# An antibody Fv against a Campylobacterales cupin domain-containing protein

The starting design is an antibody Fv modelled against strands and adjoining loops of a cupin domain-containing protein from Campylobacterales. Nothing here is measured at the bench: all structures and effects on binding are computed predictions.

Target sequence: MNIFENLNIPKVGENFEALYEKDGILIERIISSDTPDIKEYSQPYDEWLVLLKGEATLEINHEMILLEVGDTKLIKKDTPHKVISTKKGTIWLCIHLKNR

Starting design: VH: QVQLKQSGPGLVQPSQSLSITCTVSGFSLTSGGVHWVRQSPGKGLEWLGVIWSDGEKNYNTPFTSRLSINKDNSKSQVFFKMNSLQSNDTAIYYCARGLDSGDRSMYYWGQGTLVTVSA VL: DILLTQSPVILSVSPGERVSFSCRASQSVVVVLHWYQQRTNGSPRLLIKYAKKSVDGIPSRFSGSGSGTDFTLSINSVESEDIADYYCQQAFKYPFTFGAGTKLELK

The predicted pose of the binder on its target:
Amino acid sequence: MNIFENLNIPKVGENFEALYEKDGILIERIISSDTPDIKEYSQPYDEWLVLLKGEATLEINHEMILLEVGDTKLIKKDTPHKVISTKKGTIWLCIHLKNR
Amino acid sequence: QVQLKQSGPGLVQPSQSLSITCTVSGFSLTSGGVHWVRQSPGKGLEWLGVIWSDGEKNYNTPFTSRLSINKDNSKSQVFFKMNSLQSNDTAIYYCARGLDSGDRSMYYWGQGTLVTVSA
Amino acid sequence: DILLTQSPVILSVSPGERVSFSCRASQSVVVVLHWYQQRTNGSPRLLIKYAKKSVDGIPSRFSGSGSGTDFTLSINSVESEDIADYYCQQAFKYPFTFGAGTKLELK
Repeated sequence: MNIFENLNIPKVGENFEALYEKDGILIERIISSDTPDIKEYSQPYDEWLVLLKGEATLEINHEMILLEVGDTKLIKKDTPHKVISTKKGTIWLCIHLKNR
Repeated sequence: QVQLKQSGPGLVQPSQSLSITCTVSGFSLTSGGVHWVRQSPGKGLEWLGVIWSDGEKNYNTPFTSRLSINKDNSKSQVFFKMNSLQSNDTAIYYCARGLDSGDRSMYYWGQGTLVTVSA
Repeated sequence: DILLTQSPVILSVSPGERVSFSCRASQSVVVVLHWYQQRTNGSPRLLIKYAKKSVDGIPSRFSGSGSGTDFTLSINSVESEDIADYYCQQAFKYPFTFGAGTKLELK
């Protein structure tokens, strides 16, 4: 499986695809449109991400963060965050650490 | 429903302190920040600062030495205090908040407090 | 500080016309630009957030566009209740700042 192939770019928001889920670990591929929902998320577990293609702006807690290809970010549990802006076809790899 | 109600004095003498209490109902102070904005004929709308849900604060630079924003989550109150008022501090002062925790837009507004700094 | 320049200072239009308000930022604010309406003796009212996102309770005749430094608020068919001042606000970088406003009046 190649993470850059068989893309389904949504017209709005993001498309979430589980790549692996076992023992409290969820690994997702996320594909963004150019029109994010700008919806607040807050998870009761840590989430680690890397931007693999494209460009994004996140609001984490109350700070704005620009992500370019190769940038990583750890979003600790109970931290509010939003996707503010993405380029069409932006690809994220996201790891949810639900057992900690 | 969400409401922001402001209380505090309207007339302040020069060099005195201004205190305004913003009481929030229908929403928790642990779920969103509260911003303060003033409006005057000379300077228009001016963002003064914010206290976030986690207690972190950001102040507009000219006000950092004389502005203090604090809150009591259990009473749903935000306290605005500004020291050393002068005539150019005459304005309508508002508290405001957004729809969610990190929101930097201001959807809910208090009724405003007209503050006049007498000569 | 990011300076927001609104133009024109005054817009005079007839009911039913389309009108556009301009806001230009001194540096990029990405899409973190909000629009407010203020009627006489009222508190500001949020119309559009994040350049183009709709806000609950706002008539569909209001729309926004733009990114980076150049932003537009539009009313596609002006009504008499739209007489007000209109402000843009950037919230990308502290301190948050407002434009000086554009006054909408009817001919």

Numbering is sequential along each chain. Binder residues are marked VH or VL, and unmarked residues belong to the target.

In CDR-H3, VH Ser101 and VH Gly102 hydrogen-bond to Glu40, while VH Asp100 and VH Arg104 form salt bridges with Lys82 and Glu59, respectively. VH Trp52 and VH Glu56 rest against His62, whose backbone hydrogen-bonds to VH Arg104 and VL Tyr94. The light chain also covers hydrophobic Ile38, Ile84 and Met64. Each candidate is made from, and compared with, the best design so far, called the template.

## Candidate 1

VL p.Val30Tyr + VL p.Lys52Glu alters two peripheral residues: the valine grazes Thr57 and Ser85, and the lysine grazes Thr35. The modelled interface is essentially unchanged, and the template stays. VL Tyr30 reaches Leu66 and VL Glu52 has no steady partner, so an added contact need not bring a net gain.

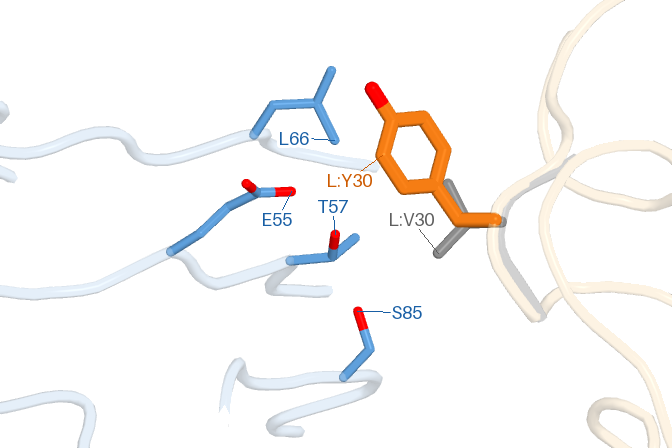
VL p.Val30Tyr near Thr57, Leu66 and Ser85, with the old side chain gray, the new one orange and target residues blue. Only one of the repeated predictions is pictured each time, with dashes for its possible hydrogen bonds; the description keeps to bonds found in a majority of the models.

## Candidate 2

VH p.Trp52Asn + VH p.Ser101Lys replaces the ring against His62 and a serine that bonds to Glu40 through both backbone and side chain. The modelled interface deteriorates sharply. No reliable pose emerges; lost aromatic packing, a lysine too long for the serine's place, or both may be responsible.

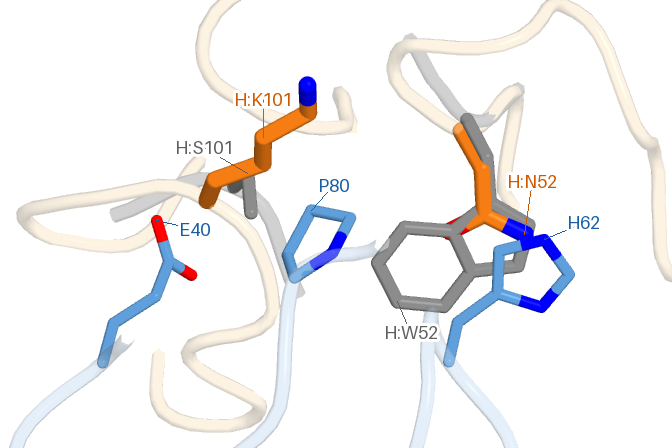
VH p.Trp52Asn + VH p.Ser101Lys, overlaid on the template's pose near Glu40, His62 and Pro80.

## Candidate 3

VH p.Trp52Lys changes only the residue lying against His62. The candidate underperforms in silico and cannot be placed with confidence. A flexible, charged chain probably cannot replace the broad, flat surface that tryptophan offers the histidine.

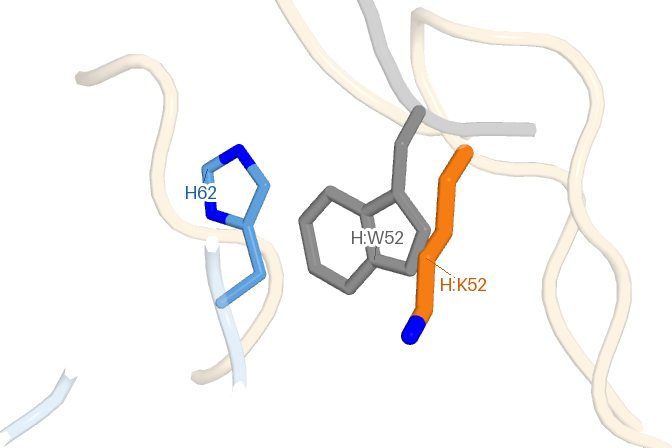
VH p.Trp52Lys beside His62.

## Candidate 4

VH p.Trp52Ile + VH p.Gly102Lys exchanges the same tryptophan and the glycine whose backbone bonds to Glu40. In silico, the pair underperforms by a wide margin, leaving the pose uncertain. Isoleucine is hydrophobic but lacks a ring, and lysine may crowd the loop or repel Lys82; the effects cannot be separated.

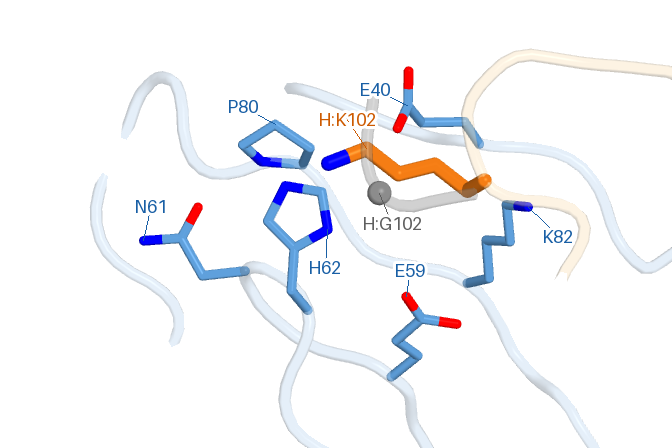
VH p.Gly102Lys near Glu40, Glu59 and Lys82.

## Candidate 5

VH p.Ser101Val + VL p.Val32Thr acts on the serine bonded to Glu40 and the valine against Met64. A large deterioration of the modelled interface follows, with no dependable pose. The first swap removes a hydroxyl from a polar contact and the second adds one to a nonpolar contact, so either could be costly.

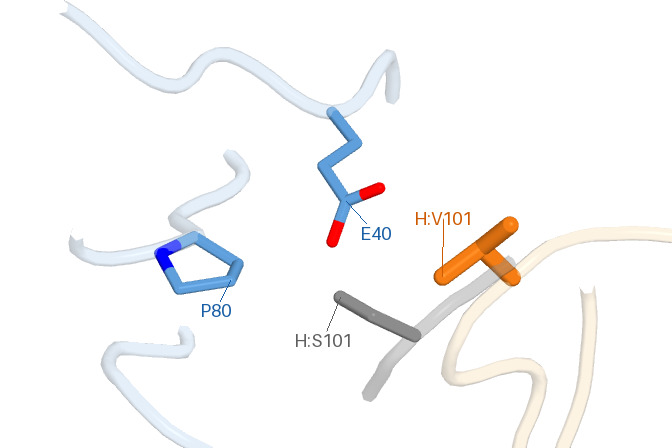
VH p.Ser101Val near Glu40 and Pro80.

## Candidate 6

VL p.Tyr50Gly removes the side chain spanning Ile38 and Ile84. This candidate heavily underperforms in silico. Its placement is unresolved, but glycine presumably leaves both isoleucines uncovered and may loosen CDR-L2.

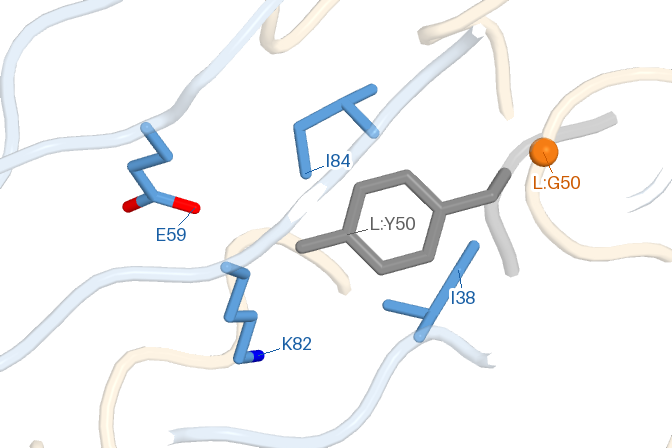
VL p.Tyr50Gly beside Ile38 and Ile84.

## Candidate 7

VH p.Ser101Asn puts an amide in place of the hydroxyl bonded to Glu40. The modelled interface deteriorates, and no trustworthy pose is found. Asparagine can also donate hydrogen bonds, so the position seems to need serine's size and geometry as well as polarity.

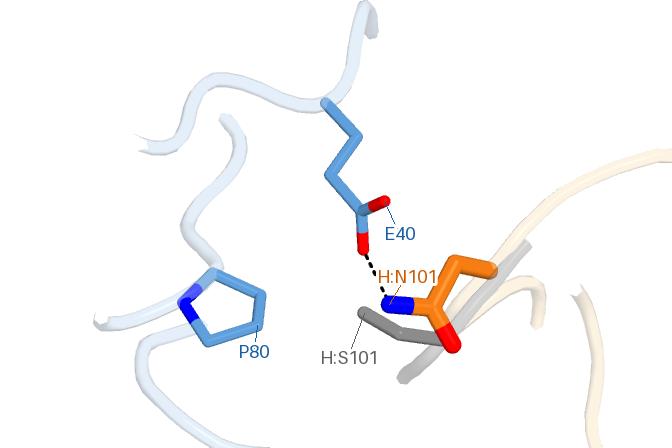
VH p.Ser101Asn near Glu40 and Pro80.

## Candidate 8

VL p.Lys53Arg keeps the positive charge of a residue lying along Ile38. It outperforms the template in silico and is carried forward. Arginine retains the packing and adds a hydrogen bond to the Pro36 backbone, probably helped by its longer reach and multiple donors.

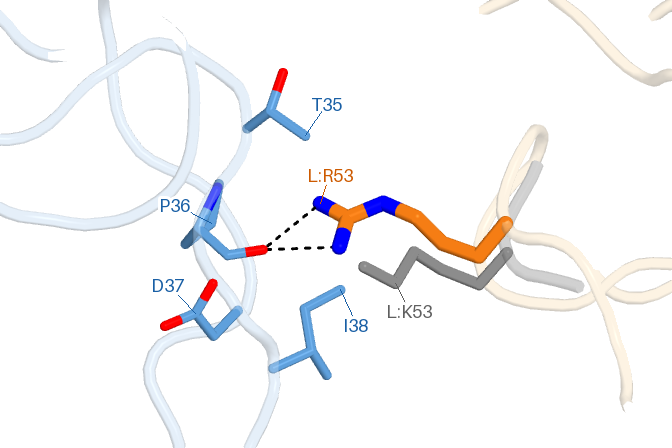
VL p.Lys53Arg beside Pro36, Asp37 and Ile38.

## Candidate 9

VH p.Ser31Lys + VH p.Gly102Ser changes a serine with no steady target contact and a glycine that, in this template, only brushes Glu40, Glu59 and Lys82. The modelled interface improves, and both swaps enter the template. VH Ser102 bonds to Glu40 through backbone and side chain, while VH Lys31 finds no lasting partner. The new bonds are the likelier explanation, although neither swap is tested alone.

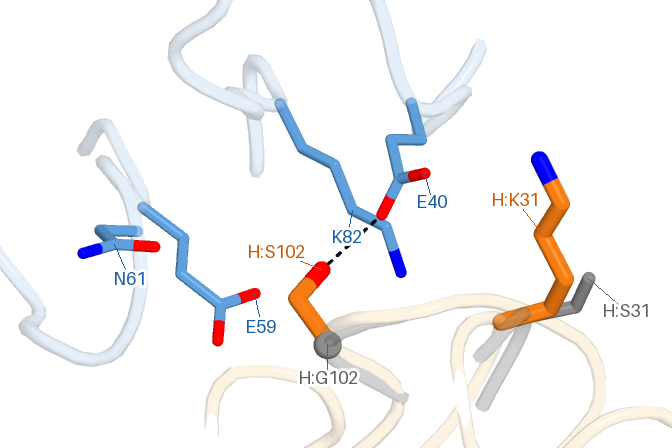
VH p.Ser31Lys + VH p.Gly102Ser, with Glu40, Glu59 and Lys82 drawn.

## Candidate 10

VH p.Asp100Leu + VH p.Arg104Met neutralizes two charges. The aspartate pairs with Lys82 while lying against like-charged Glu40; the arginine pairs with Glu59, bonds to the His62 backbone and touches Met64. The modelled interface deteriorates greatly.

VH Leu100 has no steady contact, and VH Met104 merely rests on Glu59 and His62. VH Ser101 loses its backbone bond to Glu40, though VH Ser102 gains one to Lys82. Losing both salt bridges probably outweighs any relief of repulsion.

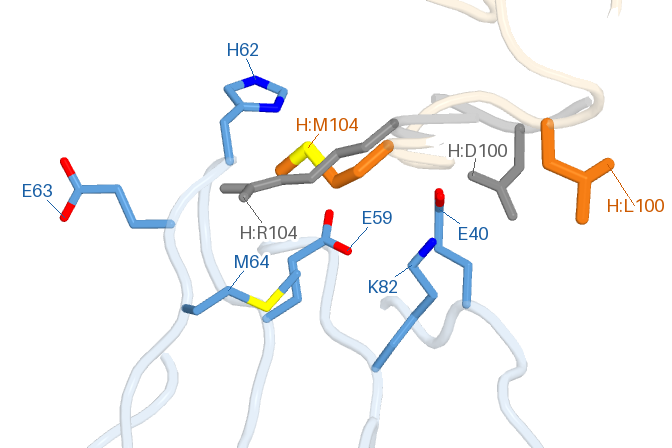
VH p.Asp100Leu + VH p.Arg104Met near Glu40, Glu59, His62 and Lys82.

## Candidate 11

VH p.Ser102Gly + VL p.Arg53Lys reverts the serine bonded to Glu40 and the arginine contacting Pro36 and Ile38. The result underperforms in silico. VH Gly102 keeps only a backbone bond to Glu40, while VL Lys53 stays on Ile38 and bonds to the Asp37 backbone instead. VH Lys31 is still present, so it appears insufficient to sustain the earlier gains.

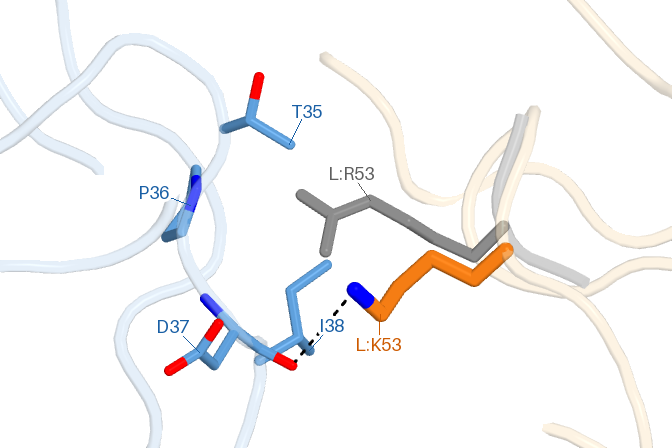
VL p.Arg53Lys beside Pro36, Asp37 and Ile38.

## Candidate 12

VH p.Ser101Gly deletes the side chain that bonds to Glu40. The modelled interface deteriorates. Glycine scarcely reaches Glu40, VH Asp100 stops packing against that residue, and VL Tyr50 loses Ile84. Smallness alone is thus not enough, and the serine may help seat its neighbours.

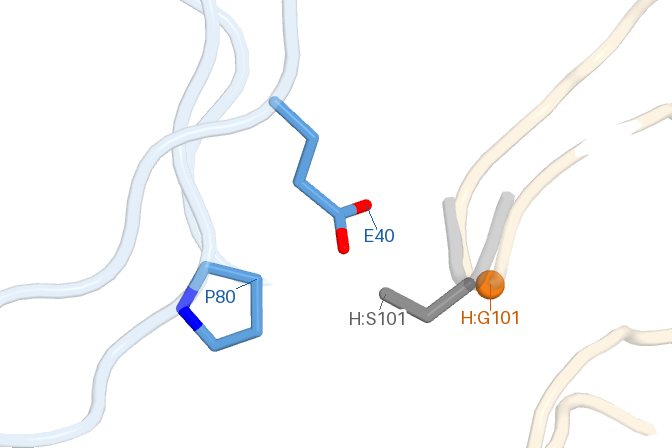
VH p.Ser101Gly near Glu40 and Pro80.

## Candidate 13

VL p.Tyr50Val substitutes a short, branched side chain for the ring over Ile38 and Ile84. In silico, it underperforms the template. Valine retains only Ile38, and the VH Ser101 backbone bond to Glu40 disappears. Together with the larger loss for glycine in an earlier template, this suggests a need for enough bulk to span both isoleucines.

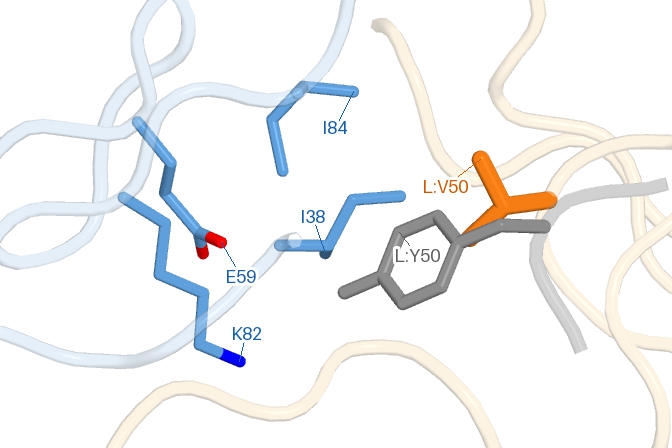
VL p.Tyr50Val beside Ile38 and Ile84.

## Candidate 14

VH p.Ser101Asp + VL p.Phe92Arg puts charges in place of the serine at Glu40 and a phenylalanine that now covers Met64 and Leu66. The deterioration of the modelled interface is severe, and no convincing pose remains. Aspartate would face another carboxylate and arginine a hydrophobic patch, so both are plausible causes.

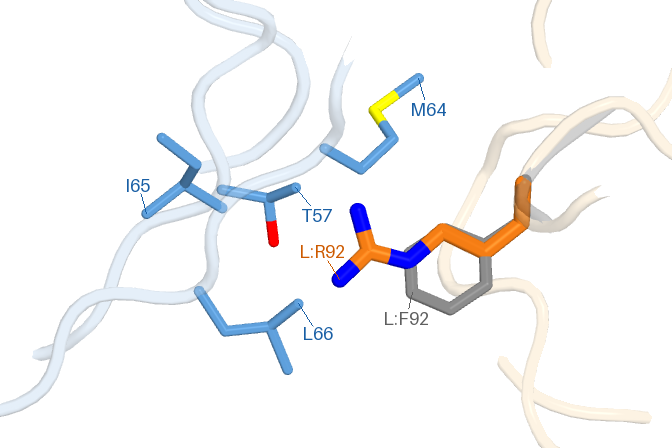
VL p.Phe92Arg, overlaid on the template's pose near Met64 and Leu66.

## Candidate 15

VH p.Glu56Gln + VH p.Ser102Asn introduces amides at the glutamate against His62 and the serine doubly bonded to Glu40. This candidate outperforms the template in silico and replaces it.

VH Gln56 stays against His62. VH Asn102 leaves Glu40, packs against Glu59 and His62, and hydrogen-bonds to the His62 side chain and the backbones of His62 and Pro80. VH Ser101 gains contact with Pro80 and VH Arg104 with Glu63, while VL Phe92 loses Leu66. An amide both donates and accepts hydrogen bonds, which probably suits this polar spot, but the glutamine may also contribute.

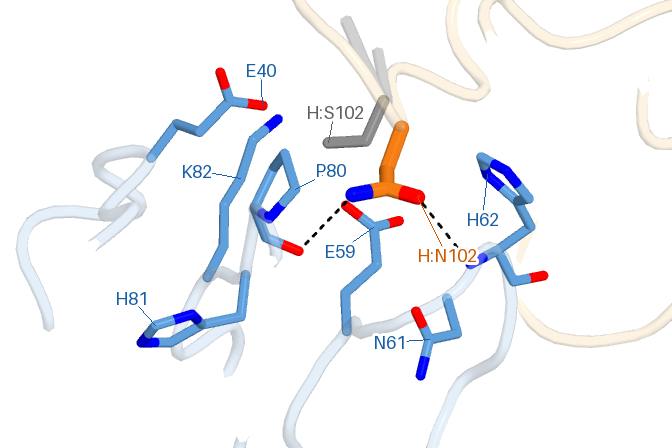
VH p.Ser102Asn among Glu40, Glu59, His62 and Pro80.

## Candidate 16

VH p.Asn102Gly + VL p.Lys52Ser removes the amide contacting Glu59, His62 and Pro80 and shortens the lysine that skims Thr35. The modelled interface deteriorates. VH Gly102 makes a backbone bond to Lys82, and VL Ser52 has no steady contact. VH Asp100 moves off Glu40, and VH Ser101 loses its backbone bond there. A new bond from VH Gln56 to Asn61 and packing of VH Arg104 on Glu59 apparently fail to compensate.

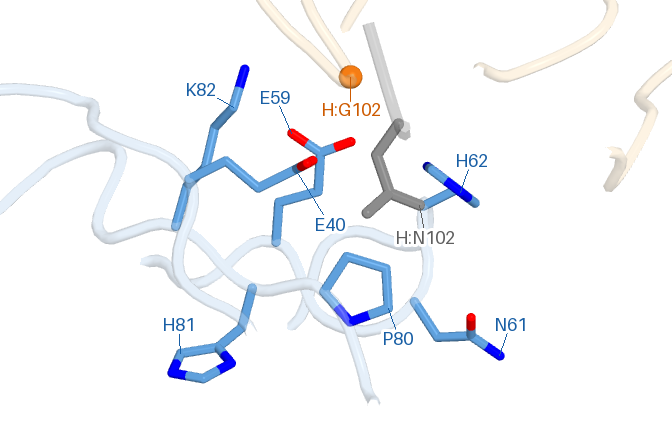
VH p.Asn102Gly near Glu59, His62, Pro80 and Lys82.

## Candidate 17

VH p.Asn102Gly + VH p.Met106Leu pairs removal of the same amide with a swap at a methionine lacking steady target contact. It underperforms in silico. VH Gly102 only brushes Glu59 and Lys82, and VH Leu106 remains unengaged. VH Asp100 and VH Ser101 shed contacts with Glu40, and the serine also loses Pro80, although VH Arg104 packs on Glu59 and VL Phe92 regains Leu66. Two setbacks sharing the glycine swap point to the asparagine's importance without strictly isolating it.

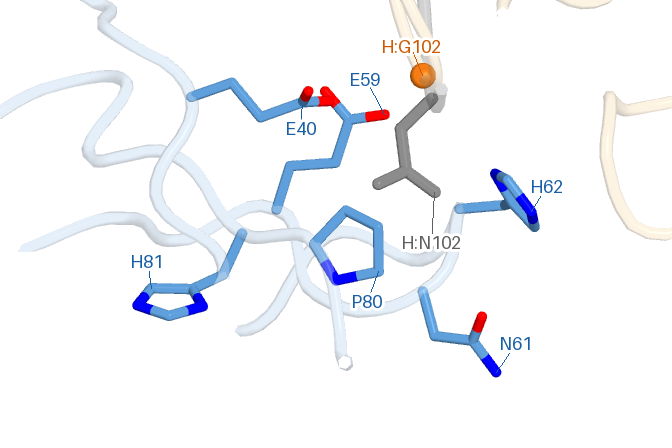
VH p.Asn102Gly near Glu40, Glu59, His62 and Pro80.

## Candidate 18

VH p.Ser53Gly trims a CDR-H2 residue with no steady target contact. The modelled interface holds about level, and the template is retained. Glycine makes no lasting contact either, consistent with a side chain outside the interface.

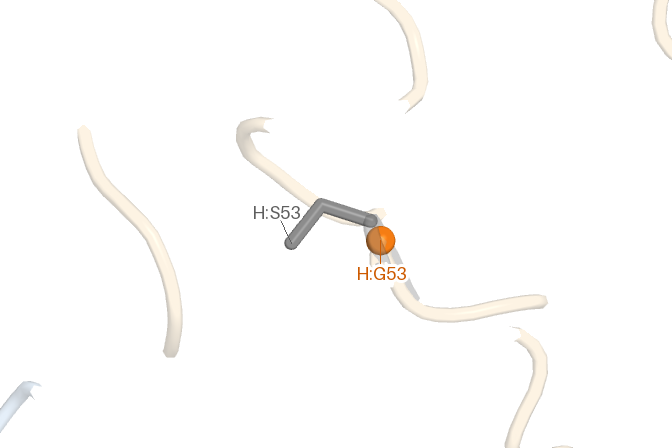
VH p.Ser53Gly, with no target residue close enough to draw.

## The resulting design

Final design: VH: QVQLKQSGPGLVQPSQSLSITCTVSGFSLTKGGVHWVRQSPGKGLEWLGVIWSDGQKNYNTPFTSRLSINKDNSKSQVFFKMNSLQSNDTAIYYCARGLDSNDRSMYYWGQGTLVTVSA VL: DILLTQSPVILSVSPGERVSFSCRASQSVVVVLHWYQQRTNGSPRLLIKYAKRSVDGIPSRFSGSGSGTDFTLSINSVESEDIADYYCQQAFKYPFTFGAGTKLELK

The overall best is candidate 15, carrying VH p.Ser31Lys + VH p.Glu56Gln + VH p.Ser102Asn + VL p.Lys53Arg. It far outperforms the starting design in silico, and its interface is predicted with confidence. In this model, the unchanged VH Asp54 also packs against and hydrogen-bonds to His62.

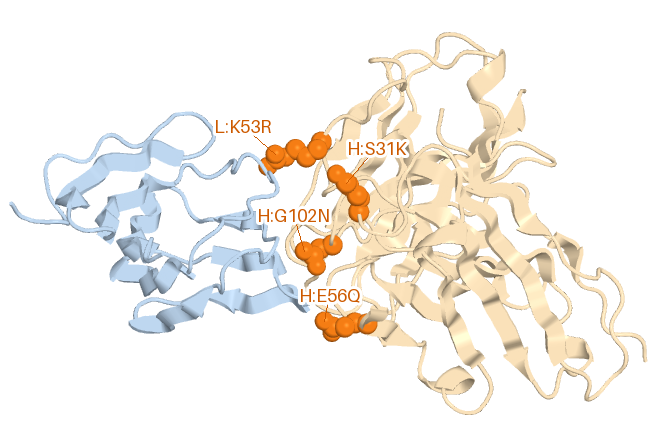
The final complex, with the target pale blue, the binder pale orange and side chains that differ from the start as orange spheres.

## What the target wants from a binder

The predictions favor a polar CDR-H3 flanked by aromatic packing. Glu40 is best met by the small hydroxyl side chain of VH Ser101. Lys82 and Glu59 appear to want opposite charges, supplied by VH Asp100 and VH Arg104, although these are only tested together. Asparagine is the favored residue at VH 102, bridging His62 and Pro80, with the caveat that its swaps always have a companion.

On the flanks, the models prefer VH Trp52 against His62, VL Tyr50 across Ile38 and Ile84, and VL Arg53 reaching the Pro36 backbone. More tentatively, they favor keeping nonpolar VL Val32 and VL Phe92 over Met64.

The predictions argue against replacing VH Trp52 or VL Tyr50 with non-aromatic residues, enlarging or deleting the VH Ser101 side chain, removing both salt bridges, or returning VH 102 to glycine. The swaps tried at VL 30, VL 52 and VH 53 offer no computed gain.